# Side-chain replacements in a nanobody against a carboxypeptidase regulatory-like domain protein

The target is a carboxypeptidase regulatory-like domain-containing protein from Isosphaeraceae.

Target sequence: MKLDVILFSVVGLFAFGCGDETSGPAIYPISGKVLVDGRPAAKAQVSFHALNGPGGETLQPIAIAEADGSFRPSTRFSHDGAPAGNYVVTVVWPKVNLDHGEEVAGPDLLRGKYSDPARSGLTATIKEGENTLPPFQLKTSR

Starting nanobody, numbered sequentially: QVQLVETGGGLVQPGGSLRLSCTASGFSISDYAMTWYRQAPGKQRELVAVINASGDYTNYTDSVRGRFTISRDNTKNMVYLQMNSLKPEDTAVYYCNVFGFNSWGQGTQVTVSS

Structure prediction before any mutation:
Amino acid sequence: MKLDVILFSVVGLFAFGCGDETSGPAIYPISGKVLVDGRPAAKAQVSFHALNGPGGETLQPIAIAEADGSFRPSTRFSHDGAPAGNYVVTVVWPKVNLDHGEEVAGPDLLRGKYSDPARSGLTATIKEGENTLPPFQLKTSR
Amino acid sequence: QVQLVETGGGLVQPGGSLRLSCTASGFSISDYAMTWYRQAPGKQRELVAVINASGDYTNYTDSVRGRFTISRDNTKNMVYLQMNSLKPEDTAVYYCNVFGFNSWGQGTQVTVSS
């Protein structure tokens, strides 16, 4: 009797806590890379714009490219990824200047070529599970 | 010279409101996602809010969601943080930045009295 009561109580409570029943869509991890003229685009801002969001959907995963050009988008600031779906991708790449030993943003080195969702030409499809995107191979010239 | 200057901090009672301003000079913010961070004494700096370049997407850390609102005016080269229902745990120096950058100005001190 003693063991049955303990197992029943503890297991039952934990089963209710496993699923998140109160918050938005499931989020799936994403790994990507941004190269410009074959080189890593450190500090590039990468934004994901949903094509088929529900009316009024405002979730927009965003990422910062690391020194090697790799990035992991965040929806809730935890490199958690994005909801499944189809996205237009935009990229802006600030020039990195130093001011008193600290990095500061300068002008977009891509001069707006990839910054407009209507004109960027970049897309991604996010599926359930882990997503490793092909590298975005960008150019400064047109 | 590239510069981001935070203003609008102050001393306020719990439940009060403040509006922070971030003025950019030497570059245009209109193409960039912008952020607010905060740092309380003895704690790591934490991301509070982000706004995309056009201003139609915003996101917040969970502790401020529903109380704080980030906005921007690209014609004035400014970003704002409206802070409502302030709590003692919101006491910090607040900084703005371009998303992904770690340069920090002086910030603006917000103190919620306790």

All structures are predicted, and every effect comes from comparing computed interfaces rather than from measurement.

## Y57R

Binder Y57, in CDR2, packs against target T58, L59 and Q60 and hydrogen-bonds to the Q60 backbone. With Y57R, predicted binding rises over the starting design, and this candidate becomes the parent for further replacements. Arginine still touches target T58 and Q60, but the pose shifts and binder L47, V50 and N59 leave target F77. A flexible side chain may suit this loop, although the contacts do not explain the gain.

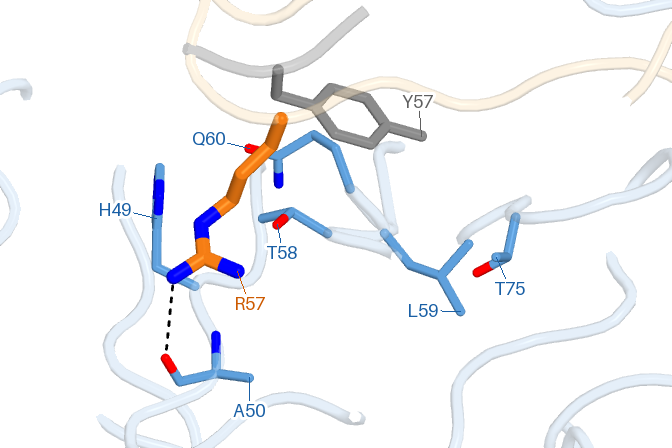
Y57R near target T58, L59 and Q60, with the old side chain gray, the new one orange and target residues blue. Each close-up shows one of several predicted models, with close polar atoms joined by dashes; the discussion ignores those that don't recur across predictions.

## A33F

The backbone of binder A33, in CDR1, hydrogen-bonds to target Q45. A33F renders the binder much less potent in the prediction. No reliable pose emerges, probably because a phenyl ring cannot fit where the backbone approaches so closely.

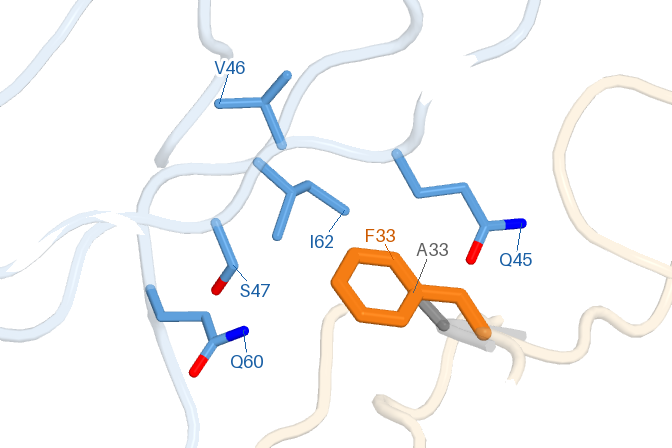
A33F near target Q45, S47 and I62.

## F101V

Binder F101, in CDR3, lies against target K43, P94, V96, E103, V104 and A105. Carrying F101V, the candidate is expected to bind far more weakly than the parent. Its placement becomes uncertain, suggesting that valine is too small to span this patch.

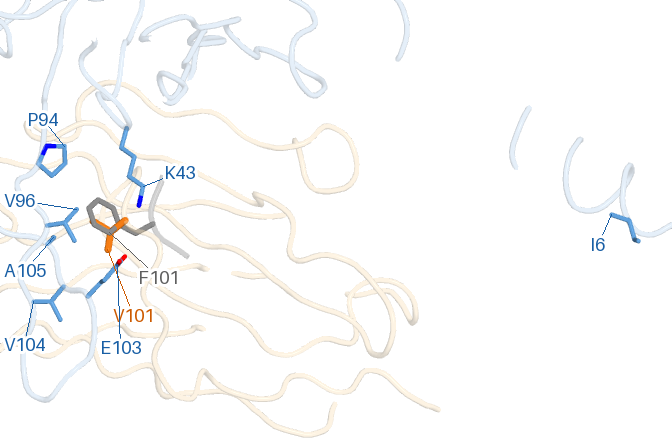
F101V near target K43, P94, V96 and V104.

## Y32F

Binder Y32, in CDR1, touches target Q45, V92 and P94 and hydrogen-bonds to the backbone of G106 and D108. With Y32F, the binder is predicted to hold the target much more tightly, and the replacement is carried forward. The ring now packs against target V92, P94, P107 and D108, while binder Q1 gains contacts with target D99 and V104. Losing the hydroxyl may let the ring settle better on this largely nonpolar surface.

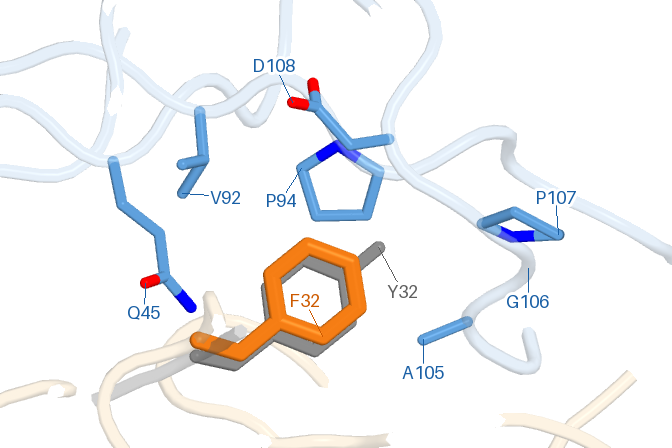
Y32F near target V92, P94, P107 and D108.

## F101V alongside F32

The valine replacement recurs in the new parent, where binder F101 covers the same target patch. With F101V installed, the candidate is modelled as a greatly inferior binder. Again no dependable pose forms, so F32 apparently cannot compensate for the missing ring.

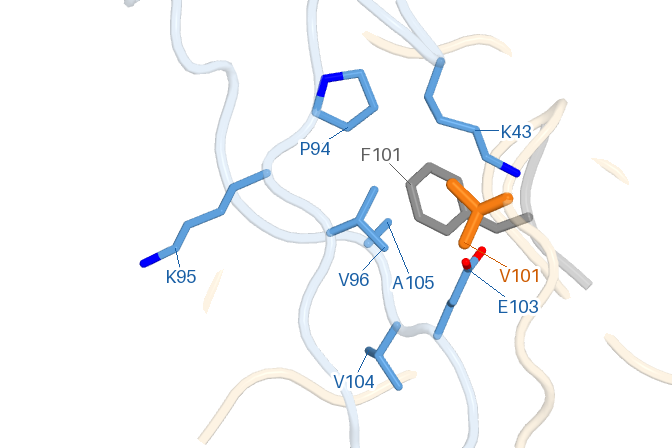
F101V near target P94, K95, V96 and A105.

## F101I

Isoleucine offers a somewhat longer aliphatic substitute for the binder ring that spans target K43, P94, V96 and E103 to A105. F101I sends predicted binding sharply down. In a shifted pose, I101 reaches only target E103 and A105, and binder Q1 loses its contacts. Together with the valine results, this suggests that the site needs a broad ring as well as hydrophobicity.

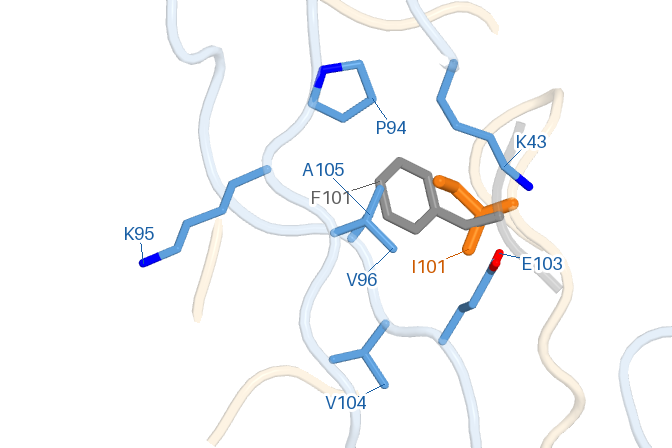
F101I near target P94, V96, E103 and A105.

## N52W

Binder N52, in CDR2, touches and hydrogen-bonds to target Q60. N52W renders the binder less potent in the model. Tryptophan reaches target F14, Q60 and I62 and bonds to the Q60 backbone, but the pose moves and binder Q1 leaves target D99 and V104. The bulky ring may gain local contacts at the expense of the overall fit.

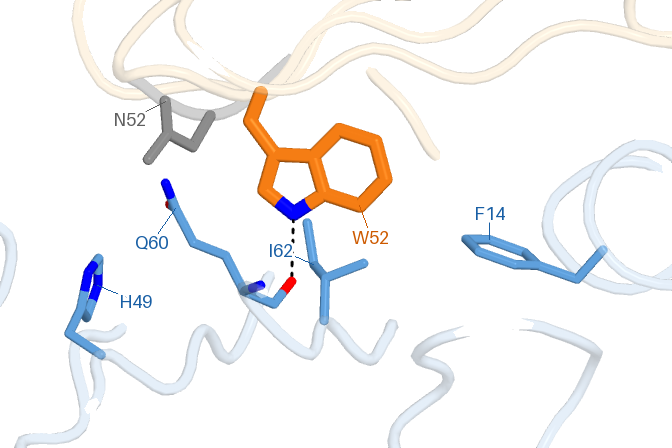
N52W near target F14, Q60 and I62.

## S103N

Binder S103, in CDR3, rests on target E102 and hydrogen-bonds to the E103 backbone. Carrying S103N, the candidate is predicted to be a far weaker binder. Asparagine touches target E102 and V104 but lacks that bond, and binder V2 loses its backbone pairing with target A105. The short serine hydroxyl probably permits a closer approach to this strand.

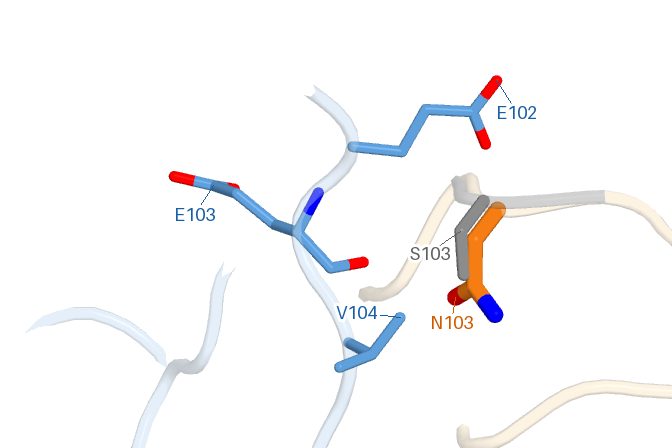
S103N near target E102, E103 and V104.

## F27W

Binder F27, in CDR1, packs against target A105, G106 and P107. With F27W, predicted binding is about as tight as the parent's, and the replacement is not kept. Tryptophan touches the same residues, so the larger ring seems to add little.

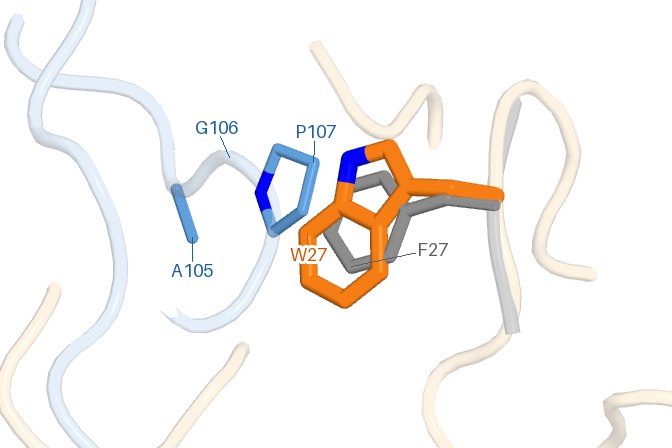
F27W near target A105, G106 and P107.

## N59S and G100L

Binder N59, in CDR2, touches target Q60 and bonds to its backbone, while the backbone of binder G100, in CDR3, bonds to target K43. With N59S and G100L installed, the binder is expected to be far inferior. No pose is predicted with confidence. Serine may be too short, or leucine may disturb a turn that needs glycine; the pair cannot distinguish these causes.

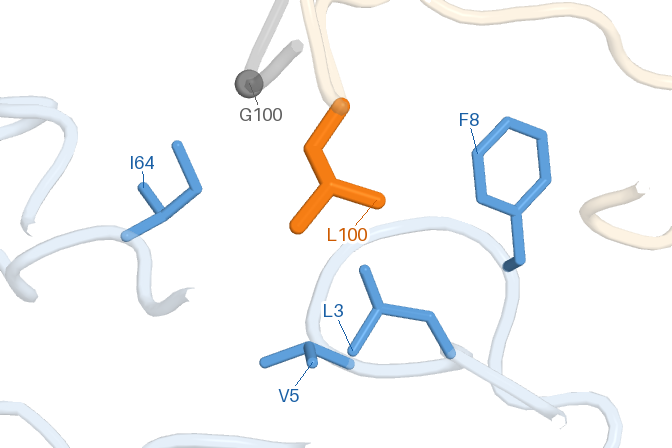
G100L near target L3, V5, F8 and I64.

## S103P

Proline replaces the binder serine that contacts target E102 and the E103 backbone. With S103P, computed binding falls steeply. The complex has no reliable pose, plausibly because proline both removes the hydroxyl and constrains the backbone.

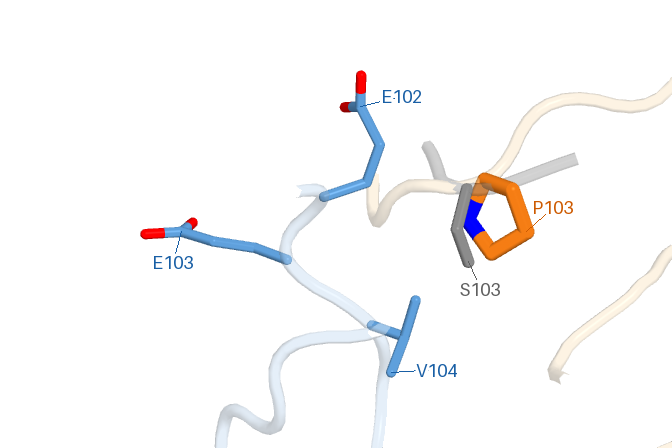
S103P near target E102, E103 and V104.

## T58L

Binder T58, in CDR2, forms a backbone-to-backbone hydrogen bond with the target's own T58. T58L renders the binder far less potent in the prediction. Leucine only grazes target E57 and T58, the pose shifts, and binder Q1 loses its contacts. Threonine's preference for an extended backbone may help maintain the pairing.

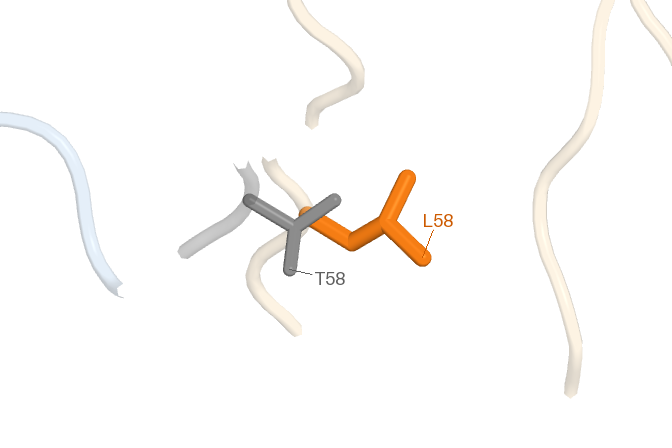
T58L, with no target residue near enough to be drawn.

## F32G

Binder F32 packs against target V92, P94, P107 and D108. Carrying F32G, the candidate is expected to bind much more weakly. The model cannot place it confidently, consistent with lost aromatic packing and a floppier CDR1.

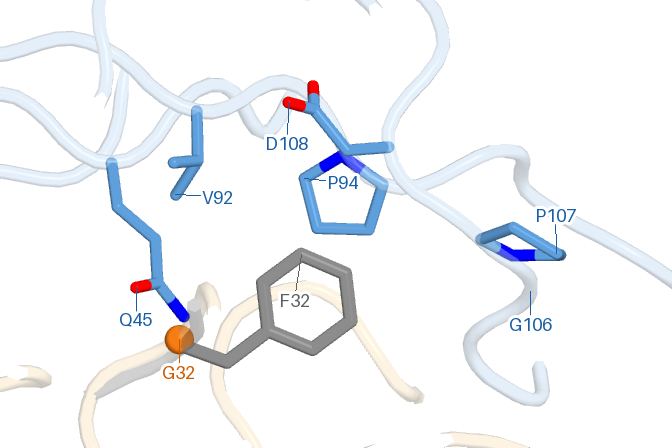
F32G laid onto the parent's pose, near target V92, P94 and P107.

## R57K

Binder R57 lies against target T58 and Q60. With R57K, the binder is predicted to hold the target about as tightly as before, and arginine is retained. Lysine packs along target E57 to Q60 and bonds to the E57 backbone. Either long, positively charged side chain appears to suit this loop.

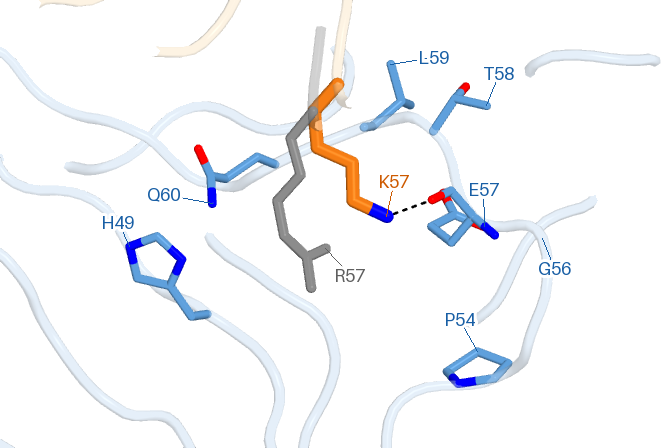
R57K near target E57, T58, L59 and Q60.

## N59Y

Tyrosine replaces the binder asparagine that touches target Q60 and bonds to its backbone. With N59Y installed, the modelled binder is greatly inferior. Y59 makes no consistent target contact, the pose shifts, and binder Q1 disengages. The ring probably cannot reproduce the compact amide's bonding geometry.

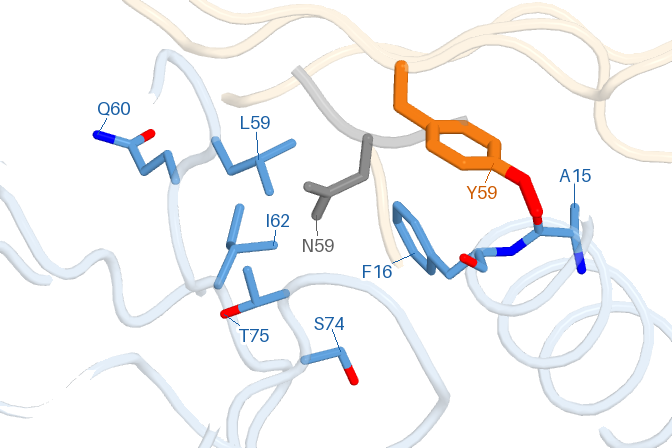
N59Y near target L59, Q60, S74 and T75.

## F27N and N52G

Binder F27 covers target A105 to P107, and binder N52 bonds to target Q60. With F27N and N52G together, predicted binding goes up, and both are carried forward. N27 touches only target P107 and G52 hardly reaches Q60, while binder R57 gains target H49 and binder F32 leaves P107. Smaller side chains may let the loops settle, but this candidate cannot assign credit to either replacement.

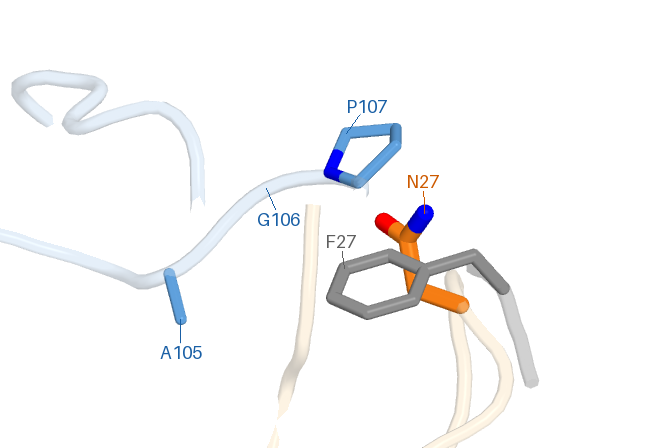
F27N near target A105, G106 and P107.

## N27F

This replacement restores phenylalanine at binder N27, which touches target P107, while keeping G52. N27F renders the binder far less potent in the model. The ring finds no stable contact, binder Q1 loses its bond to target D99, and binder V2 loses its pairing with target A105. Asparagine therefore matters alongside G52, perhaps by letting the binder's N-terminus lie against the target, even though both aromatic rings were tolerated alongside N52.

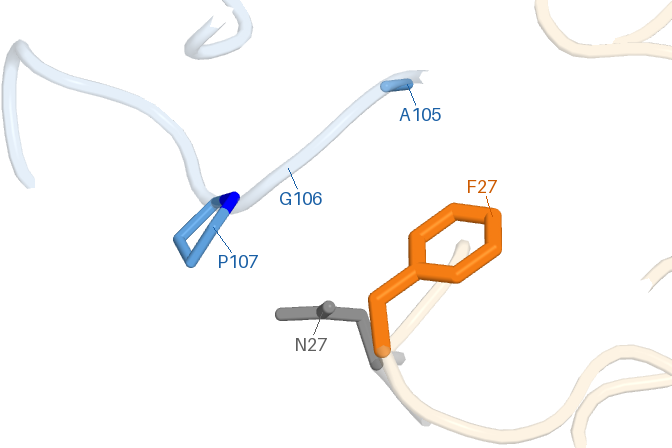
N27F near target A105, G106 and P107.

## N102Y

Binder N102, in CDR3, has no persistent target contact. Carrying N102Y, the candidate is predicted to bind much like the parent, which is retained. Tyrosine only brushes target K43, suggesting that this side chain lies at the margin of the interface.

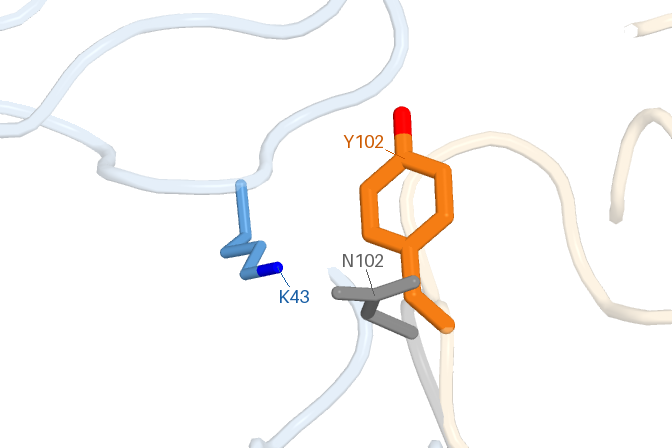
N102Y near target K43.

## Final design and target preferences

The best design combines Y57R, Y32F, F27N and N52G. Its interface is modelled with confidence, and its predicted binding far exceeds that of the starting nanobody.

Final sequence: QVQLVETGGGLVQPGGSLRLSCTASGNSISDFAMTWYRQAPGKQRELVAVIGASGDRTNYTDSVRGRFTISRDNTKNMVYLQMNSLKPEDTAVYYCNVFGFNSWGQGTQVTVSS

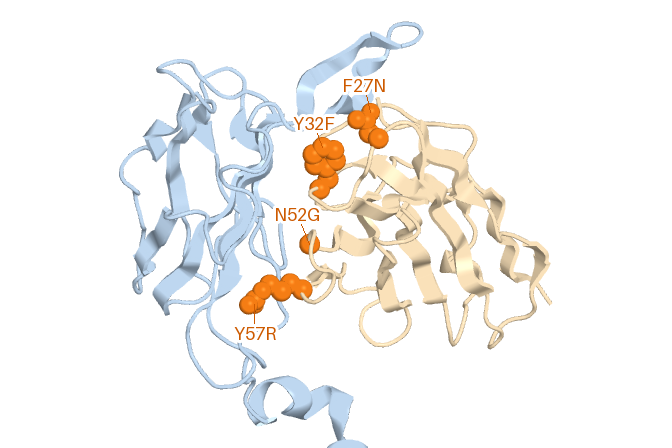
The final complex, with the target pale blue, the binder pale orange and side chains that differ from the start as orange spheres.

The predictions favor phenylalanine at binder positions 32 and 101, covering the target surface around V92, P94 and V96. They also favor close hydrogen bonding to the target's E102 to A105 strand, through serine at binder position 103 and the backbones of binder V2 and W104. Binder A33, F99 and G100 add backbone bonds to target Q45 and K43.

Along the target's E57 to Q60 loop, the models prefer a binder with arginine or lysine at 57, threonine at 58 and asparagine at 59. Glycine at binder position 52 is favored in partnership with asparagine at 27. The predictions argue against removing either key phenyl ring, placing bulky rings at binder positions 33, 52 or 59, or giving up the serine at 103.